Redesigning a minibinder against calmodulin

The binder covered a largely helical surface in the C-terminal half of calmodulin 1b, a calcium-sensing protein, from Clupeocephala. There, a hollow lined with methionine, phenylalanine and other nonpolar side chains was bordered by glutamates and aspartates.

Target sequence: MTADQLTEEQIAEFKEAFSLFDKDGDGTITTKELGTVMRSLGQNPTEAELQDMINEVDADGNGTIDFPEFLTMMARKMKDTDSEEEIREAFRVFDKDGNGYISAAELRHVMTNLGEKLTDEEVDEMIREADIDGDGQVNYEEFVQMMTAK

Starting binder, 68 residues: PSRYQRFFKLGAKILLKVIKEKYGVDNPGAKKYIDLIEDMLENEEPLSEETFRNIKIYVYKTFDELRQ

Co-folded model of the target and the binder:
Amino acid sequence: MTADQLTEEQIAEFKEAFSLFDKDGDGTITTKELGTVMRSLGQNPTEAELQDMINEVDADGNGTIDFPEFLTMMARKMKDTDSEEEIREAFRVFDKDGNGYISAAELRHVMTNLGEKLTDEEVDEMIREADIDGDGQVNYEEFVQMMTAK
Amino acid sequence: PSRYQRFFKLGAKILLKVIKEKYGVDNPGAKKYIDLIEDMLENEEPLSEETFRNIKIYVYKTFDELRQ
């Protein structure tokens, strides 16, 4: 039950998608097909993510993936996606425009009001370092990527 | 490197505070990883590449514990 985070309905959905790409009917798909199967399920993996997933679950190294391996892969991806979204949501609270940036003033407010004991000078320096464009906005998406990249 | 370091530390501190506010600190498994991250952030300057990697791993493990 490595896929214990998946509902029976999710498993059935994954089986249906997997079966459509099991061209030979041998219970496997090729690693080339993995991205297509995932996209049919509403996922959008990068090429690097696909390669990492293949490396972790292709136990026999033959360029094919069986359904138990695919389930393990999907369970992990769904769990990692949930965690990544929580990380992104933590910063999105401060991004009122939804554009991937928070204002320097709002960041200062957060740092002083969440119990962080920083001097005004320390906060100013952090904001200056984070404000790459000098426009009073901080790009937090780069931080999200730092926290989530493997 | 010091800009990258400071930015990462800032973001990690914000993330931990949000986790603690949203989920509390009652989960001993999650608290273990939160405490490890905080120790790393406090005790290393600059953070090593290994410590960057470990913090990321521990963030994911924190969420794993919170989901159980």

Helix 1 of the binder lay along the hollow, while helix 3 met target residues K79 to I87 and the region around M147. All structures and binding changes described here were computed, with none measured. Each mutant was built from the best design so far and compared with it, and every substitution refers to the binder.

1. V59→A with Y60→L, both in helix 3, was judged to bind worse in the prediction. V59 had rested against target I87 and M147, and Y60 against target D80 and S83. Smaller side chains may have left gaps, but the mutant could not be placed reliably enough to tell.

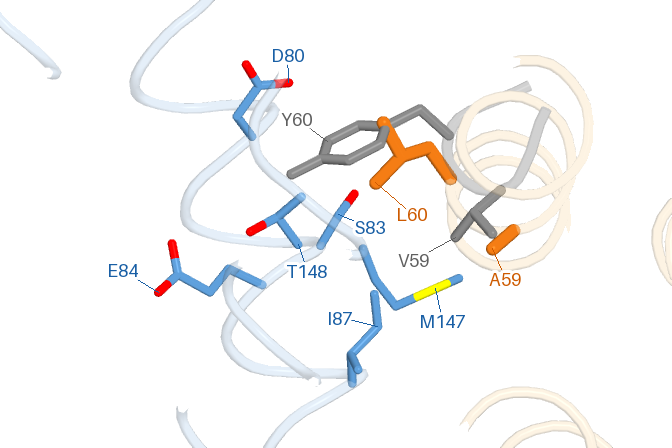
V59→A and Y60→L near target S83, I87 and M147, with old side chains gray, new ones orange and target residues blue. The close-ups each come from a single predicted structure, whose polar contacts are dashed; the text counts only contacts that most of the models share.

2. The predicted consequence of G11→I with Y60→R was weakened binding. In helix 1, I11 reached target F143, M146 and M147, where glycine had offered almost nothing. R60, however, only grazed target S83 and T148, and binder K22 and D64 lost their salt bridges. Either substitution could have been responsible.

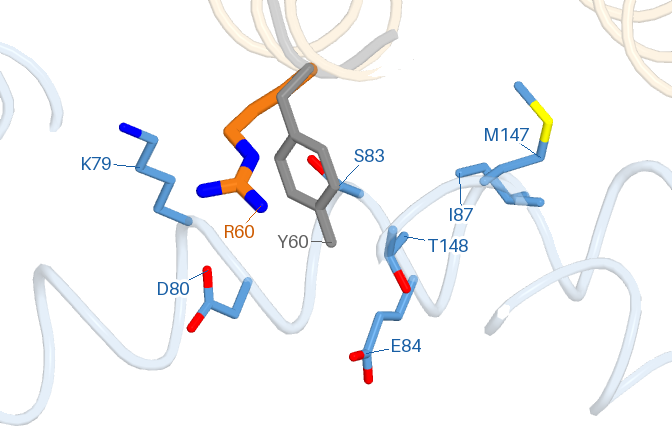
Y60→R near target D80, S83 and T148.

3. For F63→E with R67→Q, the computed result was a large loss of binding. In helix 3, F63 had lain against target S83 and E86, and R67 had hydrogen-bonded to that serine. No dependable pose emerged, though adding a negative charge and removing a positive one plausibly clashed with this acidic rim.

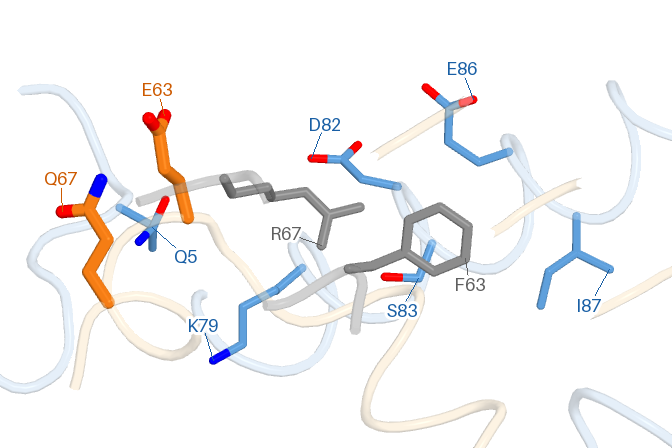
F63→E and R67→Q, overlaid on the earlier pose, near target S83 and E86.

4. Y60→M yielded a binder predicted to be about equivalent to the best design so far. Methionine kept the contact with target S83 and gave up the one with D80, suggesting that the aromatic ring was dispensable here. The starting design was retained.

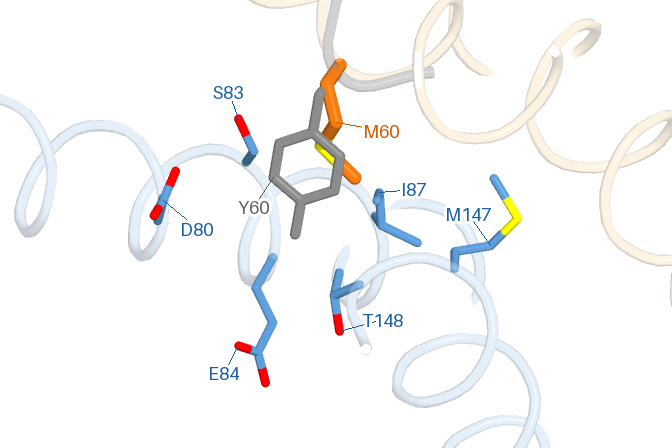
Y60→M near target D80 and S83.

5. Y4→S with F8→R was classed as strongly affinity-reducing in the prediction. Both helix 1 rings had covered target M146, and F8 also met M147. The mutant's position was uncertain, but small polar or charged side chains would be expected to replace such methionine packing poorly.

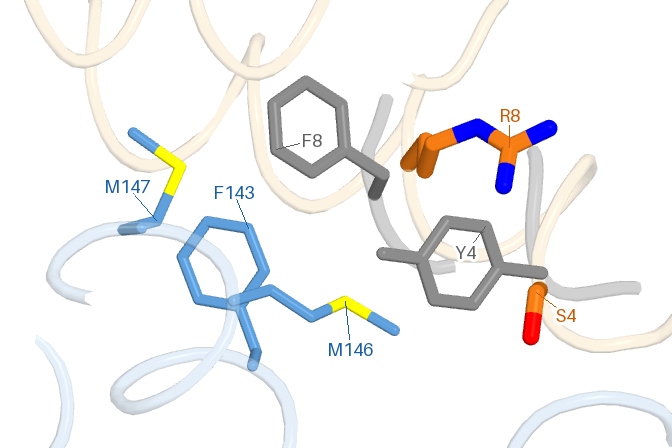
Y4→S and F8→R, overlaid on the earlier pose, near target M146 and M147.

6. Versus the best design so far, K56→I was predicted to bind far worse. This helix 3 lysine had leaned on target M147 and hydrogen-bonded to the backbone of A149. Isoleucine is shorter and has no side-chain donor, which may explain the loss, although no trustworthy complex was obtained.

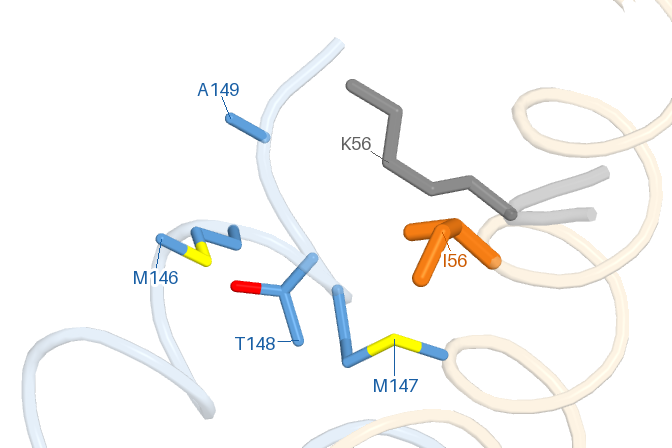
K56→I, overlaid on the earlier pose, near target M147 and A149.

7. K56→R was judged to bind far better in the prediction. Arginine lay against target M147 and A149 and hydrogen-bonded to the backbone of M146, while binder R6 and F7 both gained contact with target M126. Like lysine, arginine pairs a long stem with a donor tip, and its broader tip probably suited the backbone carbonyls at the end of this target helix. This mutant became the best design so far.

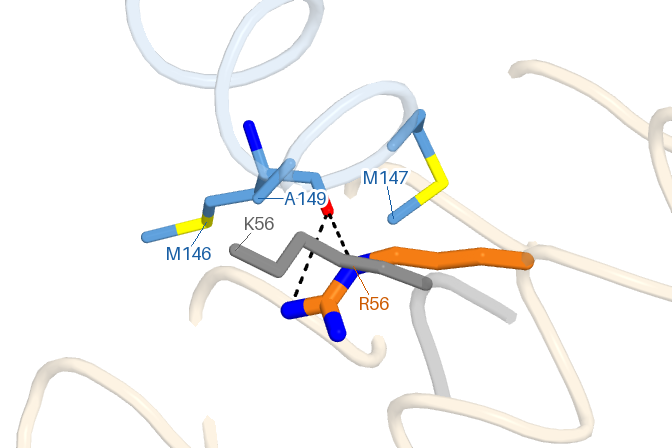
K56→R near target M146, M147 and A149.

8. The modelled consequence of Y60→K was weakened binding. Tyrosine had by now spanned target D80, S83 and I87, whereas lysine merely brushed S83. Binder R67 gained a salt bridge to target E86, but Y23 lost its hydrogen bond there. Reduced packing was a possible cause, since lysine found no salt bridge of its own in return.

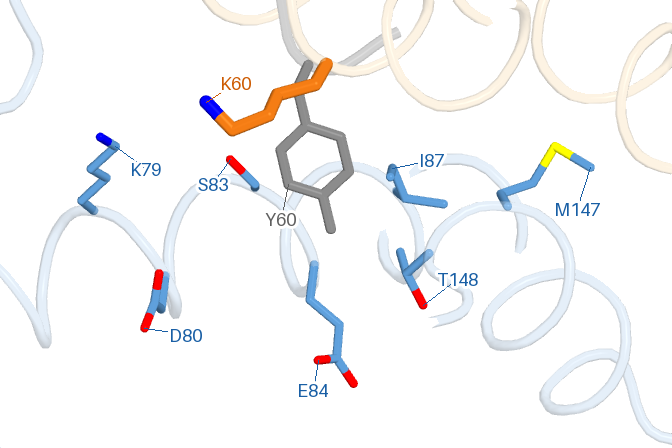
Y60→K near target D80, S83 and I87.

9. For F8→V with L15→Q, the predicted result was a large loss of binding. F8 had covered target M146 and M147, and L15, further along helix 1, had met target I87 and M147. The pose was unresolved, but shrinking one side chain and making the other polar probably left this nonpolar patch poorly covered.

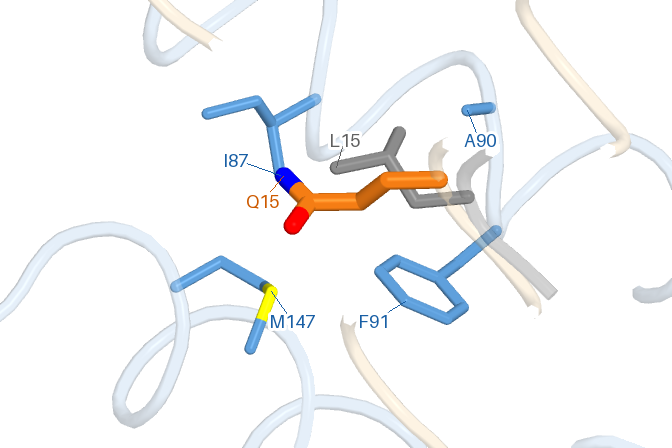
L15→Q, overlaid on the earlier pose, near target I87 and M147.

10. L15→F yielded a much looser binder in the model. Leucine had fitted against target I87 and M147, yet the larger phenylalanine held no consistent contact with the target. Nonpolar character alone seemed insufficient, perhaps because a rigid ring did not fit the space.

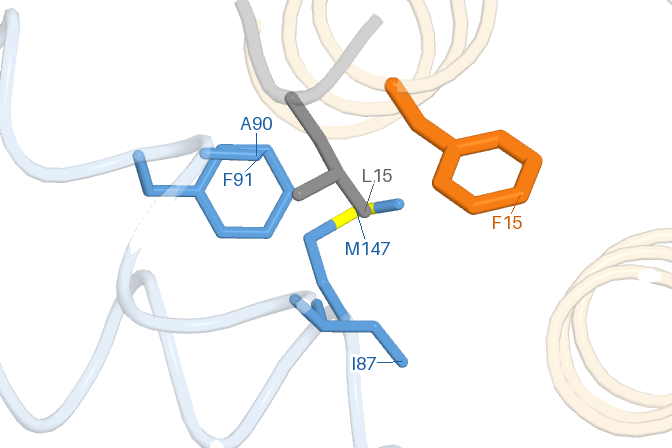
L15→F near target I87, F91 and M147.

11. L15→I with F63→Y was classed as affinity-enhancing in the prediction. I15 kept target I87 and M147 and added F91, consistent with a compact branched side chain fitting well. Y63 stayed against target S83 and E86 but left I87, while binder Y60 gained a hydrogen bond to target E84. The credit could not be divided, and both substitutions were carried forward.

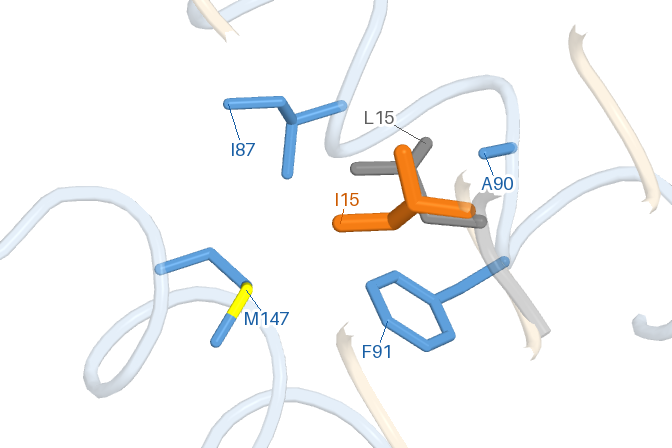
L15→I near target I87, F91 and M147.

12. Versus the best design so far, L10→I with R56→I was expected to bind far worse. L10 in helix 1 had sat among target M111, M126 and F143, and R56 had supplied the hydrogen bond to the target backbone. No credible pose was found. Isoleucine at 56 had already fared badly alone, so little could be concluded about I10.

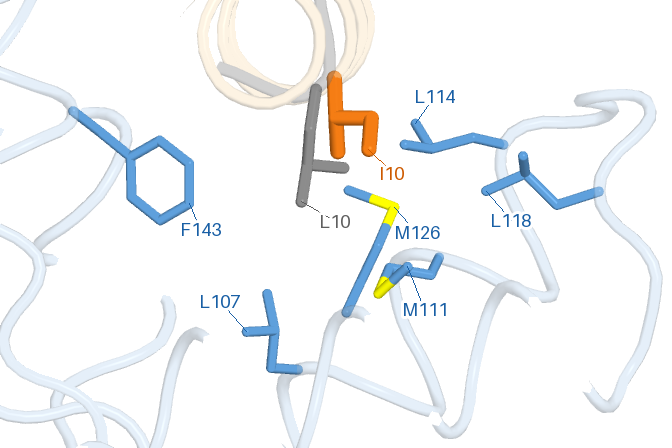
L10→I, overlaid on the earlier pose, near target M111, M126 and F143.

13. G11→A with Y60→K was judged to bind better in the prediction. Alanine turned glycine's glancing contacts with target F91, F143 and M147 into packing, and it also generally favors helices. K60 kept only target S83, while binder D64 regained its salt bridge to target K79. Since Y60→K alone had been unfavorable, alanine was the likelier contributor, but it was never tested alone and the background had changed. Both entered the best design so far.

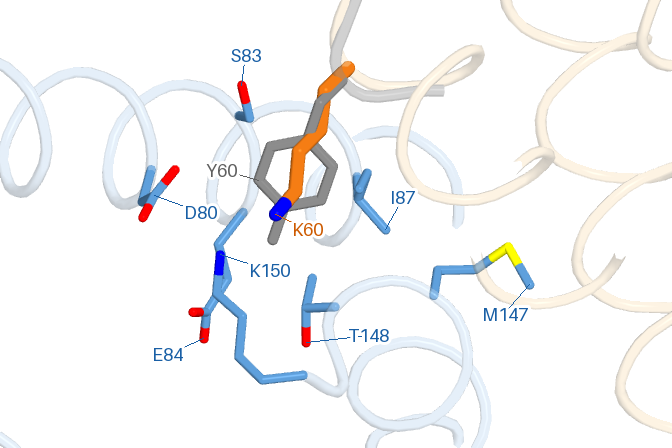
Y60→K near target D80, S83, E84 and I87.

14. The predicted consequence of Y23→K with D64→Y was greatly weakened binding. K23 in helix 1 formed a salt bridge with target E86, which tyrosine had scarcely reached. In helix 3, Y64 gave up aspartate's salt bridge to target K79 and found no stable partner, and binder A11 lost target F91. The new charge pair evidently did not offset the other changes.

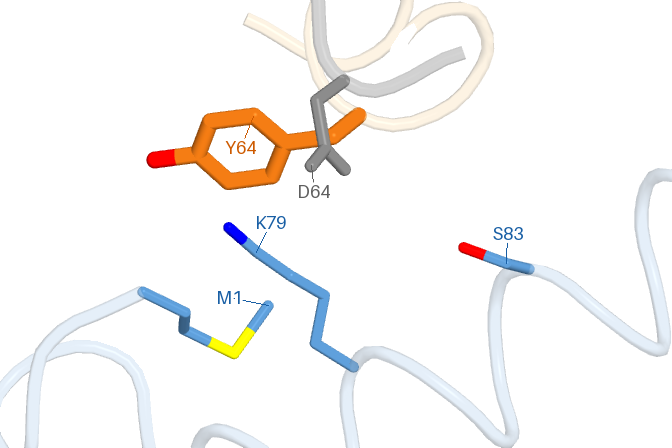
D64→Y near target K79 and S83.

15. For L10→E with Y63→W, the computed result was a large loss of binding. L10 had nestled against target M111 and M126, and Y63 against target E86 and I87. Burying a charge among methionines is usually costly, and tryptophan may have been too bulky, but without a reliable pose neither idea could be checked.

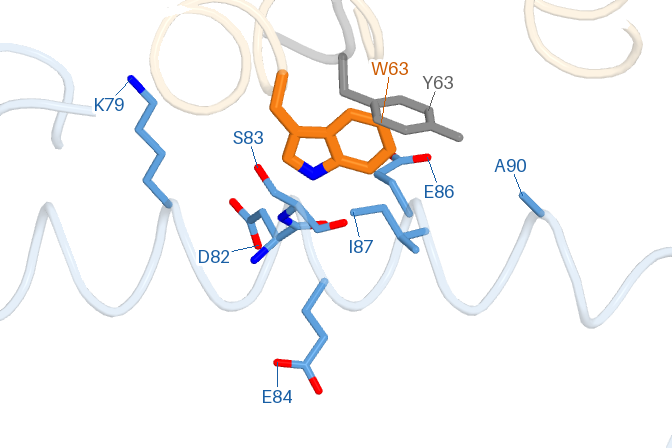
Y63→W, overlaid on the earlier pose, near target E86 and I87.

16. F8→P with K60→N yielded a much looser binder in the prediction. F8 had covered target M146 and M147, whereas K60 had touched only target S83. The mutant's placement was unclear. Proline was the more likely cause, since it removed the ring and tends to disrupt helices.

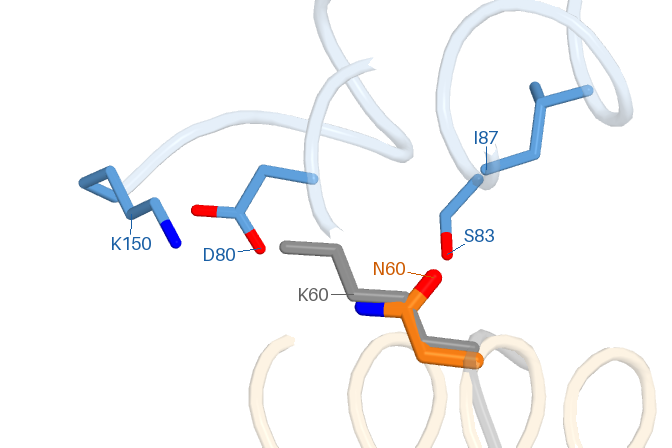
K60→N, overlaid on the earlier pose, near target D80 and S83.

17. F8→L with A12→I was classed as strongly affinity-reducing in the prediction. These residues, a helical turn apart, had both met target M147. Leucine may have covered too little, or isoleucine may have crowded the methionine; the complex was too uncertain to distinguish these possibilities.

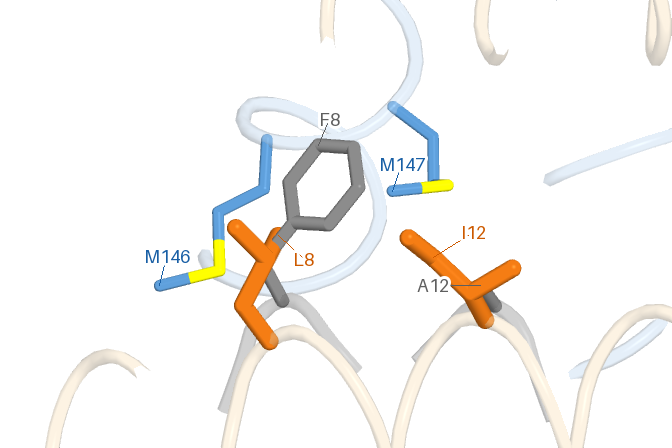
F8→L and A12→I, overlaid on the earlier pose, near target M146 and M147.

18. Versus the best design so far, K13→L with Y63→F was predicted to bind worse. L13 in helix 1 kept contact with target L114 but could not retain the salt bridge to E116. F63 touched target E86 and I87 just as tyrosine had, while binder D64 lost its bridge to target K79. The missing charge pairs offered one explanation, though a role for the hydroxyl was not excluded.

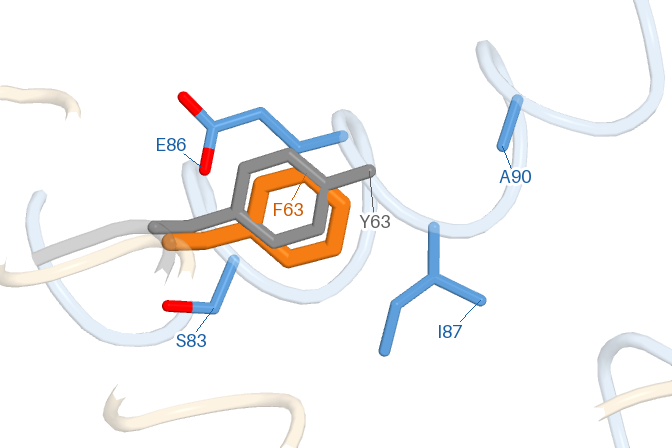
Y63→F near target E86 and I87.

19. I14→Q was judged to bind far worse in the prediction. This helix 1 isoleucine had lodged against target F91, F94 and V110. Glutamine kept both phenylalanines and hydrogen-bonded to the backbone of target A90, but lost V110. One hydrogen bond apparently did not repay the cost of putting a polar amide into a nonpolar pocket.

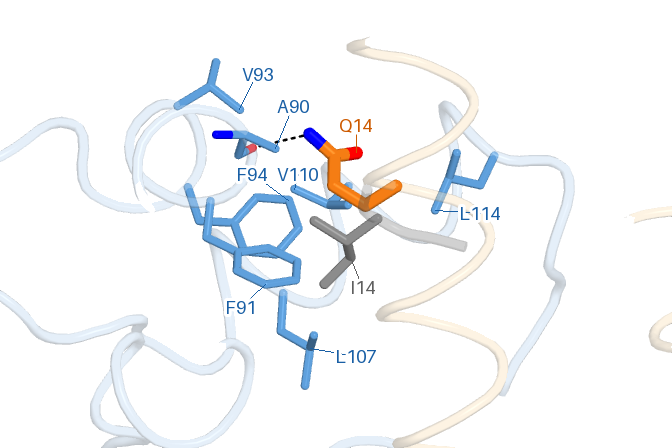
I14→Q near target A90, F91, F94 and V110.

The best design overall was mutant 13, carrying G11→A, L15→I, K56→R, Y60→K and F63→Y. It was predicted to bind far better than the start, with a confidently modelled interface.

Final binder: PSRYQRFFKLAAKIILKVIKEKYGVDNPGAKKYIDLIEDMLENEEPLSEETFRNIRIYVKKTYDELRQ

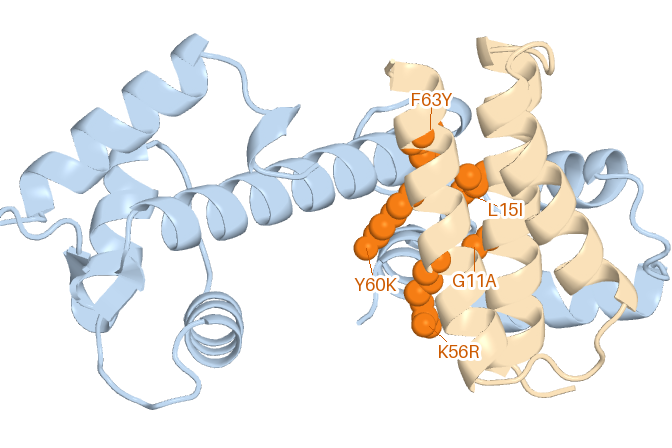
The final complex, with the target pale blue, the binder pale orange and side chains that differ from the start as orange spheres.

The predictions favored a closely fitted nonpolar face on binder helix 1. Y4, F7 and F8 covered target M146, L10 met M111 and M126, and I14 and V18 lay against F94. The best design used a small alanine at 11 and a branched isoleucine at 15, both against target F91 and M147. Every mutant that replaced F8 or L10 was predicted to bind much worse, although each carried a second substitution.

On helix 3, the clearest preference was for a long hydrogen-bond donor at binder position 56, with arginine favored over lysine. V59 and an aromatic ring at 63 covered target I87, while the best choice at 60 remained unsettled. Around the rim, the favored design paired binder R3, R6, K13 and R67 with target glutamates, and D64 with target K79.

The predictions argued most directly against glutamine at 14, phenylalanine at 15 and isoleucine at 56. Paired substitutions also suggested avoiding charges on the buried face, proline within helix 1 and added negative charge beside target E86.